Q: The target is 4a-hydroxytetrahydrobiopterin dehydratase from Planctomycetota.

Target sequence: MTERKRCKPCEGGVPKLTPAEAVEQGKETPLWEIDDESLAITRTFKCNRFTDAVELINKIAEIAEDQGHHPDLHLTGYRNLKVLLTTHAISGLSENDFIVAGDIDRVCGS

Starting antibody Fv: VH: QVQLVQSGAEVKKPGSSVKVSCKASGYDFSEYRMHWVRQAPGQGLEWIGWIYPEFDAIEYNEKFKGKATITADESTNTAYMELSSLRSEDTAVYYCARAKRTSPDAYWGQGTLVTVSS VL: DIQMTQSPSTLSASVGDRVTITCRSSQSLEVKPNLYYLEWYQQKPGKAPKLLIYKASSLASGVPARFSGSGSGTEFTLTISSLQPDDFATYYCFQQYASPLTFGQGTKVEVK

Predicted complex (target, then binder):
């Protein structure tokens, strides 16, 4: 992990990304699907076992607490984890969503 | 089939409030934005705001902040828009719409005429 | 705010005419190459708007092929290749690129 970005606090107005800016940011996180309304990004993980999915949830929780920016986590079918990032304070996407997405990818892909 | 059915026309006095409903059917209400749009008599279309129940997200046109309050009830698949402190210039037809920007389909309610007069 | 300016405001035409309506945005609506969040709506008196074109050039469901959309960046065009009696209406462009979402002021197409 040669470079890691830090999330900015949402107090005081984190900039809302335009659709074009979200597409540009998404080039660094290509496994994340950008919502058609540019409200959220998602990635789905199909784990092998229930305990593997729970372990991934715990790793994501550590990232979220460290960054101060928290995804929604949807575990269904005992092993399918959908991770959803959005910035509620602006009803849209911010750079923080892509920073956390990048951190999650490095934990899963490295 | 997707359908948006709005509450009936209203005649209101200045200073009062009104709450327009928009009942959705034929799709997963929580997964889409619901827009509110107004059209004053003989005038063009003007976007008021949207609500997106799944993300608990709302956005207003700044012009209507403090005038309009948008809510939704997922248990009844119904969106609401309340207009407060009504004035004669609030007289318009108010539409709800599901109008996803990547979709070949857009669905509009039939419109609700709100008339504000003494 | 993104201002949407249509021209002309009123257009008189006859059945069979080719009709062109222009919409200009104060900012680019380009998301990425060949993707623009620009829509065209048709509205008749007493009726809700009807979607004709989405993403600048894609035909909406059930819309006749005589309607087409084109353009990029800040300038967009709705074309009716051969005007039919059902096409006398008011037309609006609408951007869904950035809040506040905005309509053009409208173009009324009326019988000559």
């Amino acid at each position: 992990m040669t470079e890691r970005k830090r999330c900015k606090p949402c107090e005081g107005g984190v900039p809302k990304l335009t659709p074009a800016e979200a597409v540009e940011q998404g080039k660094e996180t290509p496994l994340w699907e950008i919502d058609d309304e540019s409200l959220a990004i998602t990635r789905t993980f199909k784990c092998n076992r229930f305990t593997d999915a729970v372990e991934l949830i715990n790793k994501i929780a550590e990232i979220a607490e460290d960054q101060g920016h928290h995804p929604d986590l949807h575990l269904t079918g005992y092993r399918n984890l959908k991770v959803l990032l959005t910035t509620h304070a602006i009803s849209g996407l911010s750079e923080n969503d892509f920073i956390v997405a990048g951190d999650i990818d490095r934990v899963c892909g490295s | 089939q997707v359908q948006l059915v709005q509450s009936g026309a209203e005649v209101k006095k200045p200073g009062s409030s009104v709450k327009v409903s928009c009942k959705a059917s034929g799709y997963d209400f929580s997964e889409y934005r619901m827009h509110w749009v107004r059209q004053a008599p003989g005038q063009g279309l003007e976007w008021i705001g949207w609500i997106y129940p799944e993300f608990d997200a709302i956005e207003y046109n700044e012009k209507f902040k403090g005038k309009a309050t948008i809510t939704a009830d997922e248990s009844t698949n119904t969106a609401y828009m309340e207009l407060s402190s009504l004035r004669s210039e609030d007289t318009a037809v108010y539409y709800c719409a599901r109008a996803k920007r990547t979709s070949p389909d857009a669905y509009w309610g039939q419109g609700t005429l709100v008339t504000v007069s003494s | 705010d993104i201002q949407m300016t249509q021209s002309p405001s009123t257009l008189s035409a006859s059945v069979g005419d080719r009709v062109t309506i222009t919409c200009r945005s104060s900012q680019s609506l380009e998301v990425k190459p060949n993707l623009y969040y620009l829509e065209w709506y048709q509205q008749k008196p007493g009726k809700a708007p009807k979607l004709l074109i989405y993403k600048a050039s894609s035909l909406a469901s059930g819309v006749p092929a005589r309607f087409s959309g084109s353009g990029s960046g800040t300038e967009f065009t709705l074309t009716i290749s051969s005007l039919q009696p059902d096409d006398f209406a008011t037309y609006y462009c609408f951007q869904q690129y950035a809040s506040p979402l905005t309509f053009g002021q409208g173009t009324k197409v009326e019988v000559k």

A: All structures and outcomes here are model predictions, unverified by measurement.

Q: Numbering sequentially along each chain, what do heavy-chain (HC) p.Arg33Tyr and p.Phe55Ile do with light-chain (LC) p.Tyr97Phe?

A: The modelled interface deteriorates sharply, and the antibody cannot be placed reliably. Originally, HC Arg33 forms a salt bridge with target Glu37, HC Phe55 packs against target Ala40 and Leu84, and LC Tyr97 hydrogen-bonds to target Thr18. Losing the charge, the ring or the hydroxyl could each be responsible.

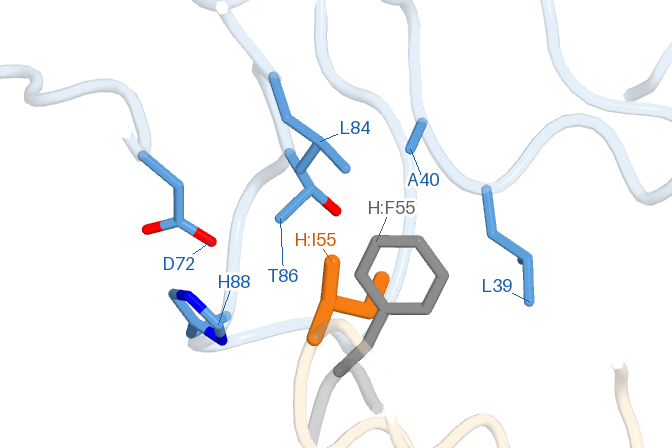
HC p.Phe55Ile near target Ala40, Leu84 and His88, with the old side chain gray, the new one orange and target residues blue. Throughout, dashed lines are the polar contacts of just the one model drawn; the text follows the consensus of the predictions, so the two can differ.

Q: What about HC p.Tyr52Phe with p.Arg101Asn?

A: The predicted effect is neutral, so the working design stays. HC Phe52 still packs against target Leu39, suggesting the hydroxyl is dispensable. The shorter HC Asn101 gives up arginine's bonds to target Asp36, Glu37 and Ser38, but LC Tyr37 gains a hydrogen bond to that Asp36's backbone, perhaps compensating.

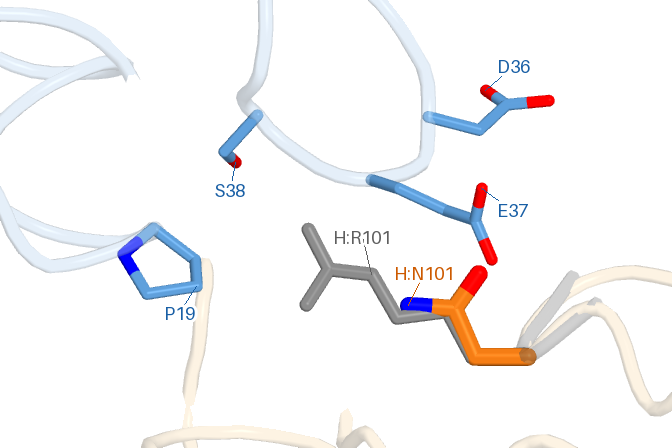
HC p.Arg101Asn beside target Asp36, Glu37 and Ser38.

Q: And HC p.Tyr52Phe and p.Phe55Leu with LC p.Tyr97Phe?

A: A large predicted loss, with no dependable binding arrangement. Since HC Phe52 is tolerated in the previous round, suspicion falls on removing the ring at HC 55 or the hydroxyl at LC 97.

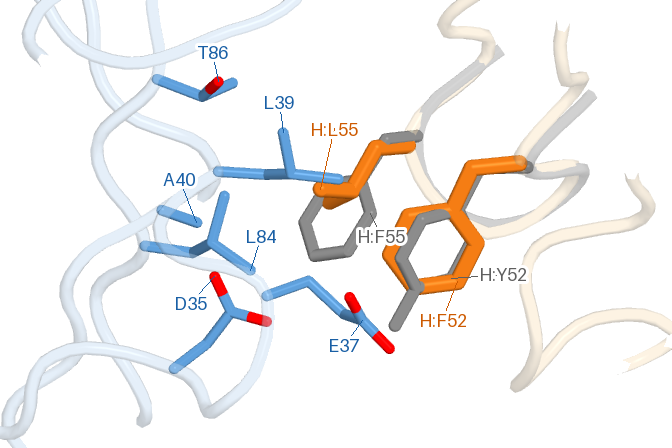
HC p.Phe55Leu and p.Tyr52Phe near target Leu39, Ala40 and Leu84.

Q: How does HC p.Arg33Gly fare with LC p.Tyr97Arg?

A: The predicted effect is strongly negative, and the complex becomes uncertain. Glycine has no side chain to meet target Glu37, while flexible, charged arginine may be a poor substitute for the ring lying against target Thr18 and Pro19.

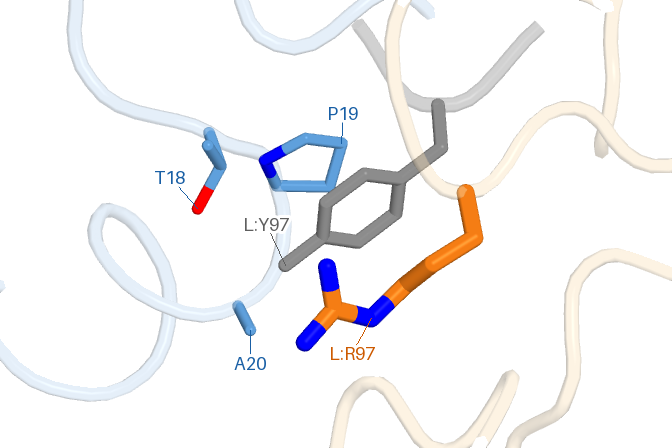
LC p.Tyr97Arg beside target Thr18, Pro19 and Ala20.

Q: What follows from HC p.Glu31Lys and p.Arg33Ile?

A: The modelled interface improves, and this becomes the working design. In this first heavy-chain loop, Ile33 keeps the packing against target Glu37 without arginine's salt bridge or hydrogen bond. HC 31 makes no stable contact either way, though its charge reversal might suit the acidic target loop. Either mutation could account for the gain.

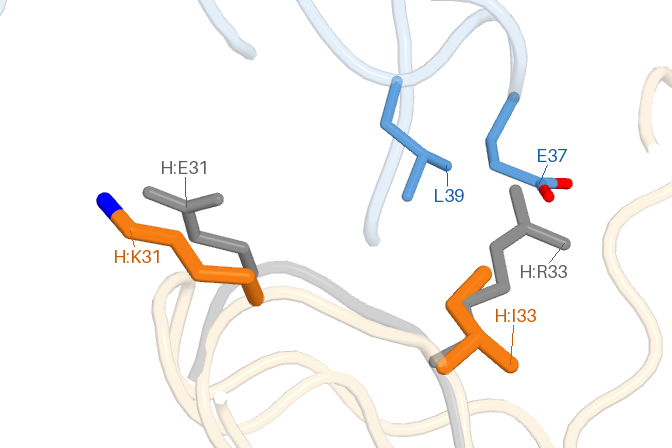
HC p.Arg33Ile and p.Glu31Lys, with target Glu37 and Leu39.

Q: What happens with HC p.Ile33Ala and LC p.Tyr97Arg?

A: The predicted loss is severe, and the model finds no convincing placement. Alanine probably falls short of target Glu37, and the tyrosine ring covering target Thr18, Pro19 and Ala20 is gone. Their separate costs are unknown.

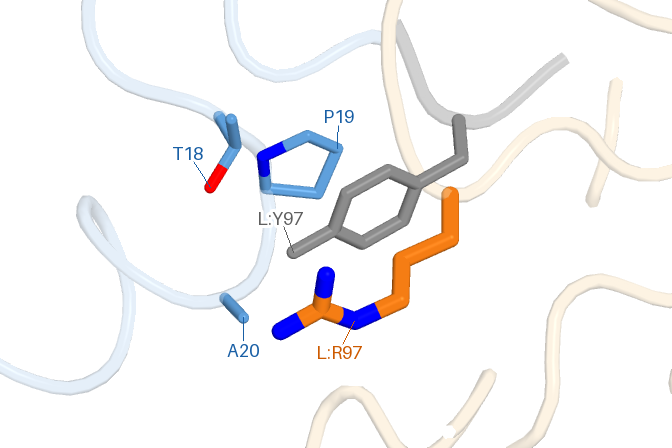
LC p.Tyr97Arg with target Thr18, Pro19 and Ala20.

Q: And LC p.Tyr37Leu with p.Gln96Glu?

A: The modelled interface deteriorates greatly. LC Leu37 still packs against target Pro19, but LC Glu96 loses glutamine's faint contact with target Glu37, and HC Thr102 stops packing against target Asp36. Repulsion between acids may contribute, as may losing an aromatic partner for proline.

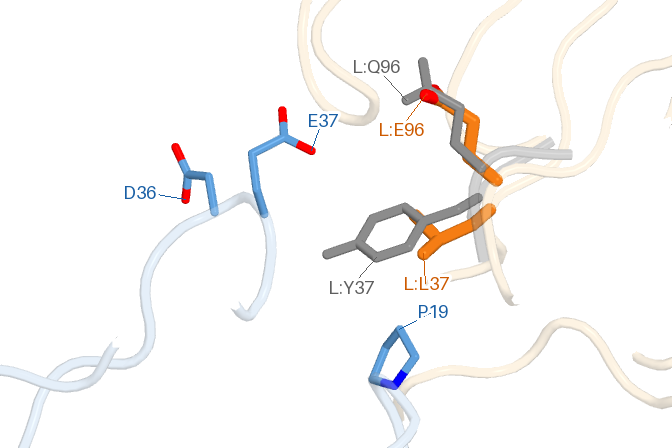
LC p.Tyr37Leu and p.Gln96Glu near target Pro19, Asp36 and Glu37.

Q: What do HC p.Thr102Ile and LC p.Tyr97His do?

A: Their predicted effect is heavily negative. HC Ile102 packs against target Asp36 but lacks threonine's hydroxyl to bond with it, and neighbouring HC Lys100 and Arg101 also lose contacts. The smaller LC His97 only grazes target Thr18, Pro19 and Ala20, losing the hydrogen bond to Thr18.

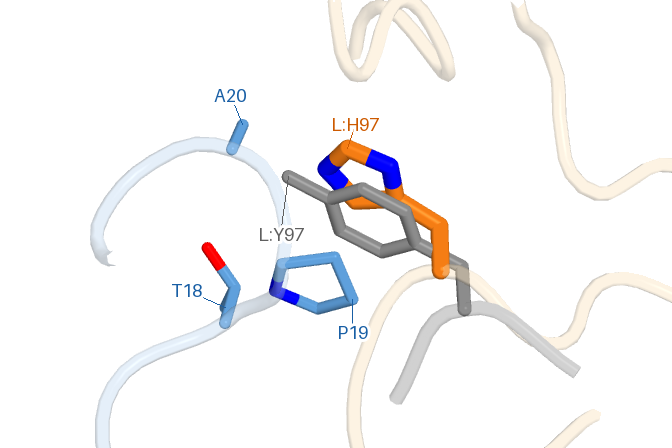
LC p.Tyr97His next to target Thr18, Pro19 and Ala20.

Q: How about HC p.Thr102Arg with LC p.Val31Glu and p.Ser99Trp?

A: A major predicted loss, leaving the antibody's position unresolved. Arginine could pair with target Asp36 but may be too long for threonine's place. Glutamate puts charge where LC Val31 packs against target Pro19, and tryptophan adds bulk where LC Ser99 brushes target Lys16.

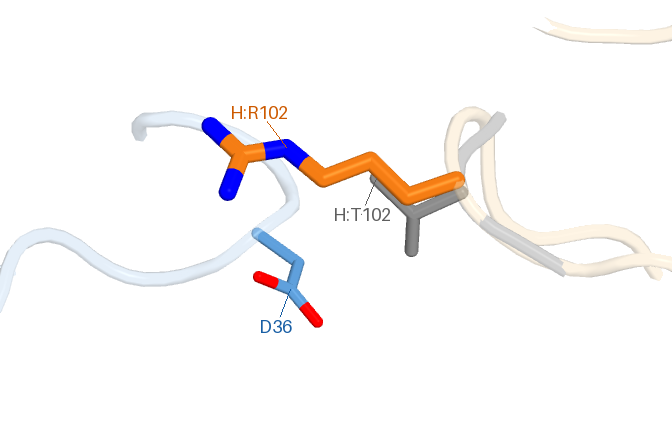
HC p.Thr102Arg near target Asp36, with the variant laid onto the earlier design's pose.

Q: What comes of HC p.Glu54Ser and p.Ile58Phe?

A: A predicted gain, and both join the working design. In this second heavy-chain loop, position 54 has no lasting target contact before or after, and Phe58 keeps isoleucine's backbone hydrogen bond to target Ser91. The contacts do not explain the improvement.

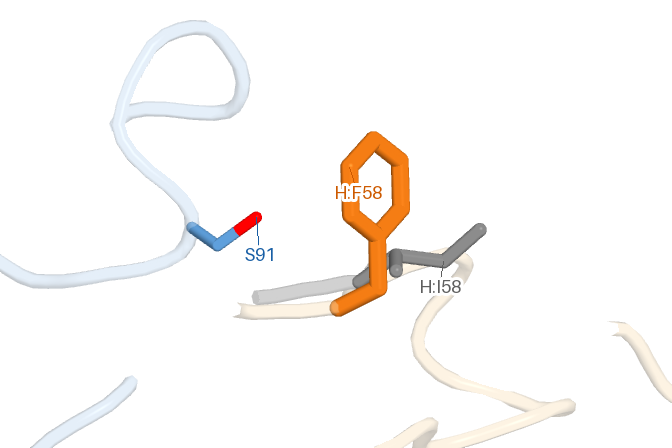
HC p.Ile58Phe beside target Ser91.

Q: And HC p.Phe55Tyr with p.Thr102Tyr?

A: The modelled interface deteriorates substantially. HC Tyr55 keeps its packing against target Ala40 and Leu84, adding packing against Leu39 and a hydrogen bond to Asp35. However, HC Tyr102 loses threonine's hydrogen bond to target Asp36, and HC Arg101 loses its own to Asp36 and Ser38. Bulk at HC 102 is the likelier cause, though unproven.

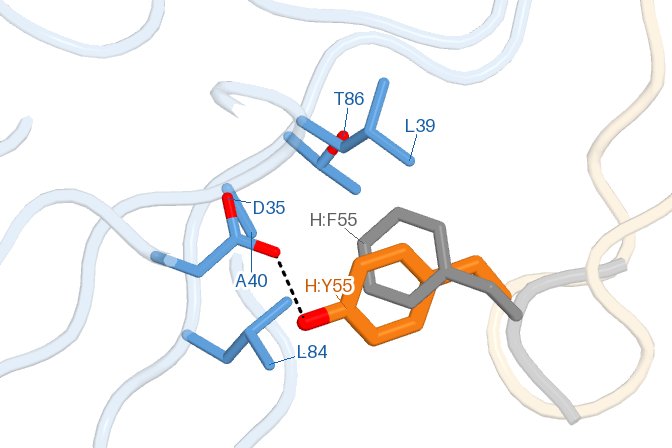
HC p.Phe55Tyr among target Asp35, Leu39, Ala40 and Leu84.

Q: What about HC p.Asp28Thr and p.Ala99Leu with LC p.Gln96His?

A: The predicted effect is positive, and all three are carried forward. HC 28 stays clear of the target, HC Leu99 and LC His96 newly skim target Glu37, and HC Arg101 loses its salt bridge to that residue. Better filling or reduced negative charge might help, but these contacts offer little explanation.

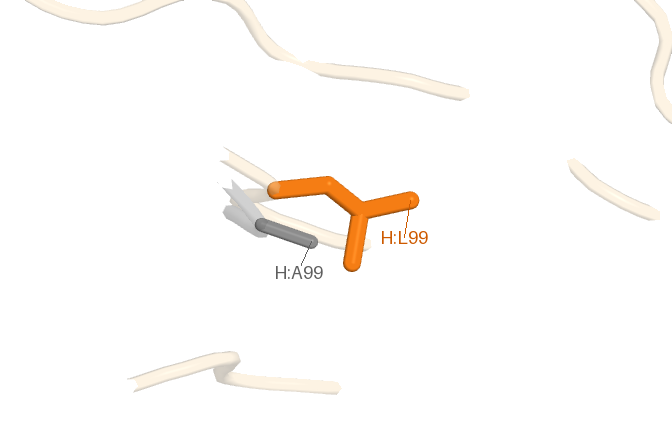
HC p.Ala99Leu, with no target residue close enough to be drawn.

Q: How do HC p.Ala57Tyr and p.Lys100Trp fare with LC p.Tyr37Gly?

A: The result is a predicted loss. Where alanine only brushes target Ser91, HC Tyr57 packs against it and hydrogen-bonds to target Thr86 and the His88 backbone. HC Trp100 trades lysine's salt bridge with target Asp36 for a hydrogen bond and wider packing. LC Gly37 abandons target Pro19, and LC Tyr97 loses its bond to target Thr18. These losses apparently outweigh the additions.

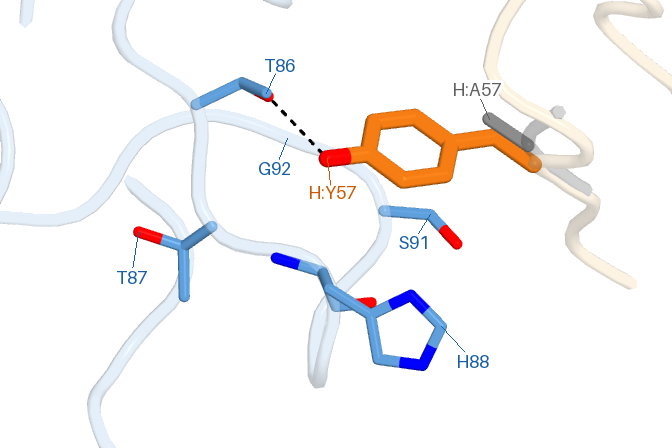
HC p.Ala57Tyr near target Thr86, His88 and Ser91.

Q: And HC p.Trp50Tyr, p.Glu59Asp and p.Arg101His?

A: The predicted effect is markedly negative. HC Tyr50 scarcely reaches target Leu39, which tryptophan packs against. HC Asp59 preserves the salt bridge to target Lys16, while HC His101 loses hydrogen bonds to target Glu37 and Ser38. Given the earlier tolerance of asparagine at HC 101, the smaller ring at HC 50 is a plausible cause.

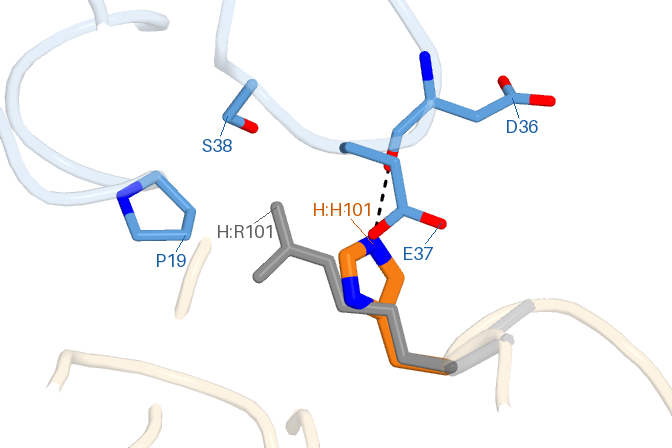
HC p.Arg101His beside target Asp36, Glu37 and Ser38.

Q: What do HC p.Ile33Arg and LC p.Glu30Leu do?

A: The modelled interface deteriorates steeply. HC Arg33 regains its salt bridge and hydrogen bond to target Glu37, but HC Trp50 stops packing against target Leu39, and HC Lys100 shifts its packing from target Asp36 to Glu37. LC 30 only grazes target Ala20 either way. Arginine may disturb its neighbours, though the leucine could also be costly.

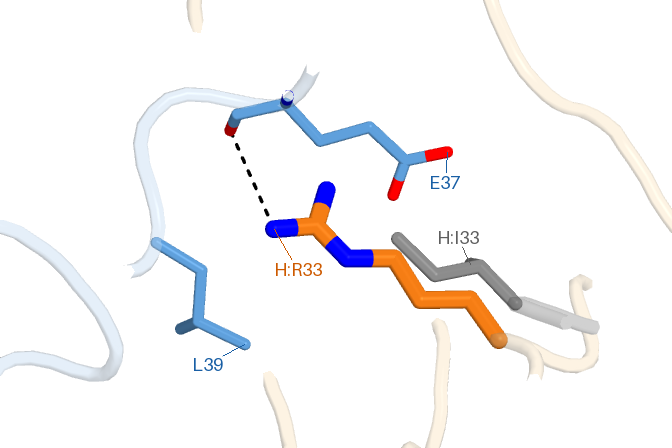
HC p.Ile33Arg near target Glu37 and Leu39.

Q: Which design is best overall?

A: The working design from round twelve, a large predicted gain over the start, with a confidently modelled interface. It carries HC p.Asp28Thr, p.Glu31Lys, p.Arg33Ile, p.Glu54Ser, p.Ile58Phe and p.Ala99Leu, plus LC p.Gln96His.

Final sequence: VH: QVQLVQSGAEVKKPGSSVKVSCKASGYTFSKYIMHWVRQAPGQGLEWIGWIYPSFDAFEYNEKFKGKATITADESTNTAYMELSSLRSEDTAVYYCARLKRTSPDAYWGQGTLVTVSS VL: DIQMTQSPSTLSASVGDRVTITCRSSQSLEVKPNLYYLEWYQQKPGKAPKLLIYKASSLASGVPARFSGSGSGTEFTLTISSLQPDDFATYYCFQHYASPLTFGQGTKVEVK

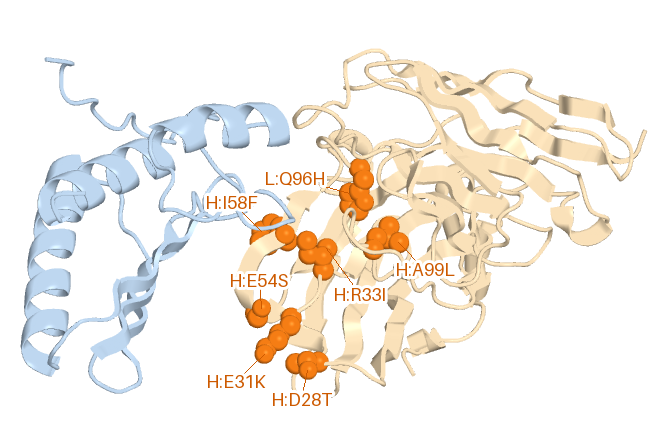
The whole final complex, with the target pale blue, the binder pale orange and side chains that differ from the start as orange spheres.

Q: What does this target want from a binder?

A: At the target's acidic loop, the predictions favor a positive HC Lys100 and a small, hydroxyl-bearing HC Thr102 against Asp36, with nonpolar HC Ile33 against Glu37. HC Arg101 hydrogen-bonds along this loop but appears more replaceable.

Target Leu39 and Ala40 suit the aromatic rings of HC Trp50, Tyr52 and Phe55. Target Lys16 pairs with an acid at HC 59, and target Ser91 with the backbone of HC 58. Target Pro19 is covered by LC Val31, Tyr37 and Tyr97, the last also bonding to target Thr18.

The predictions argue against replacing LC Tyr97, enlarging HC Thr102, shrinking those aromatic side chains or adding an acid near target Glu37, and an extra salt bridge need not help. Because mutations always come in groups, each preference remains an inference.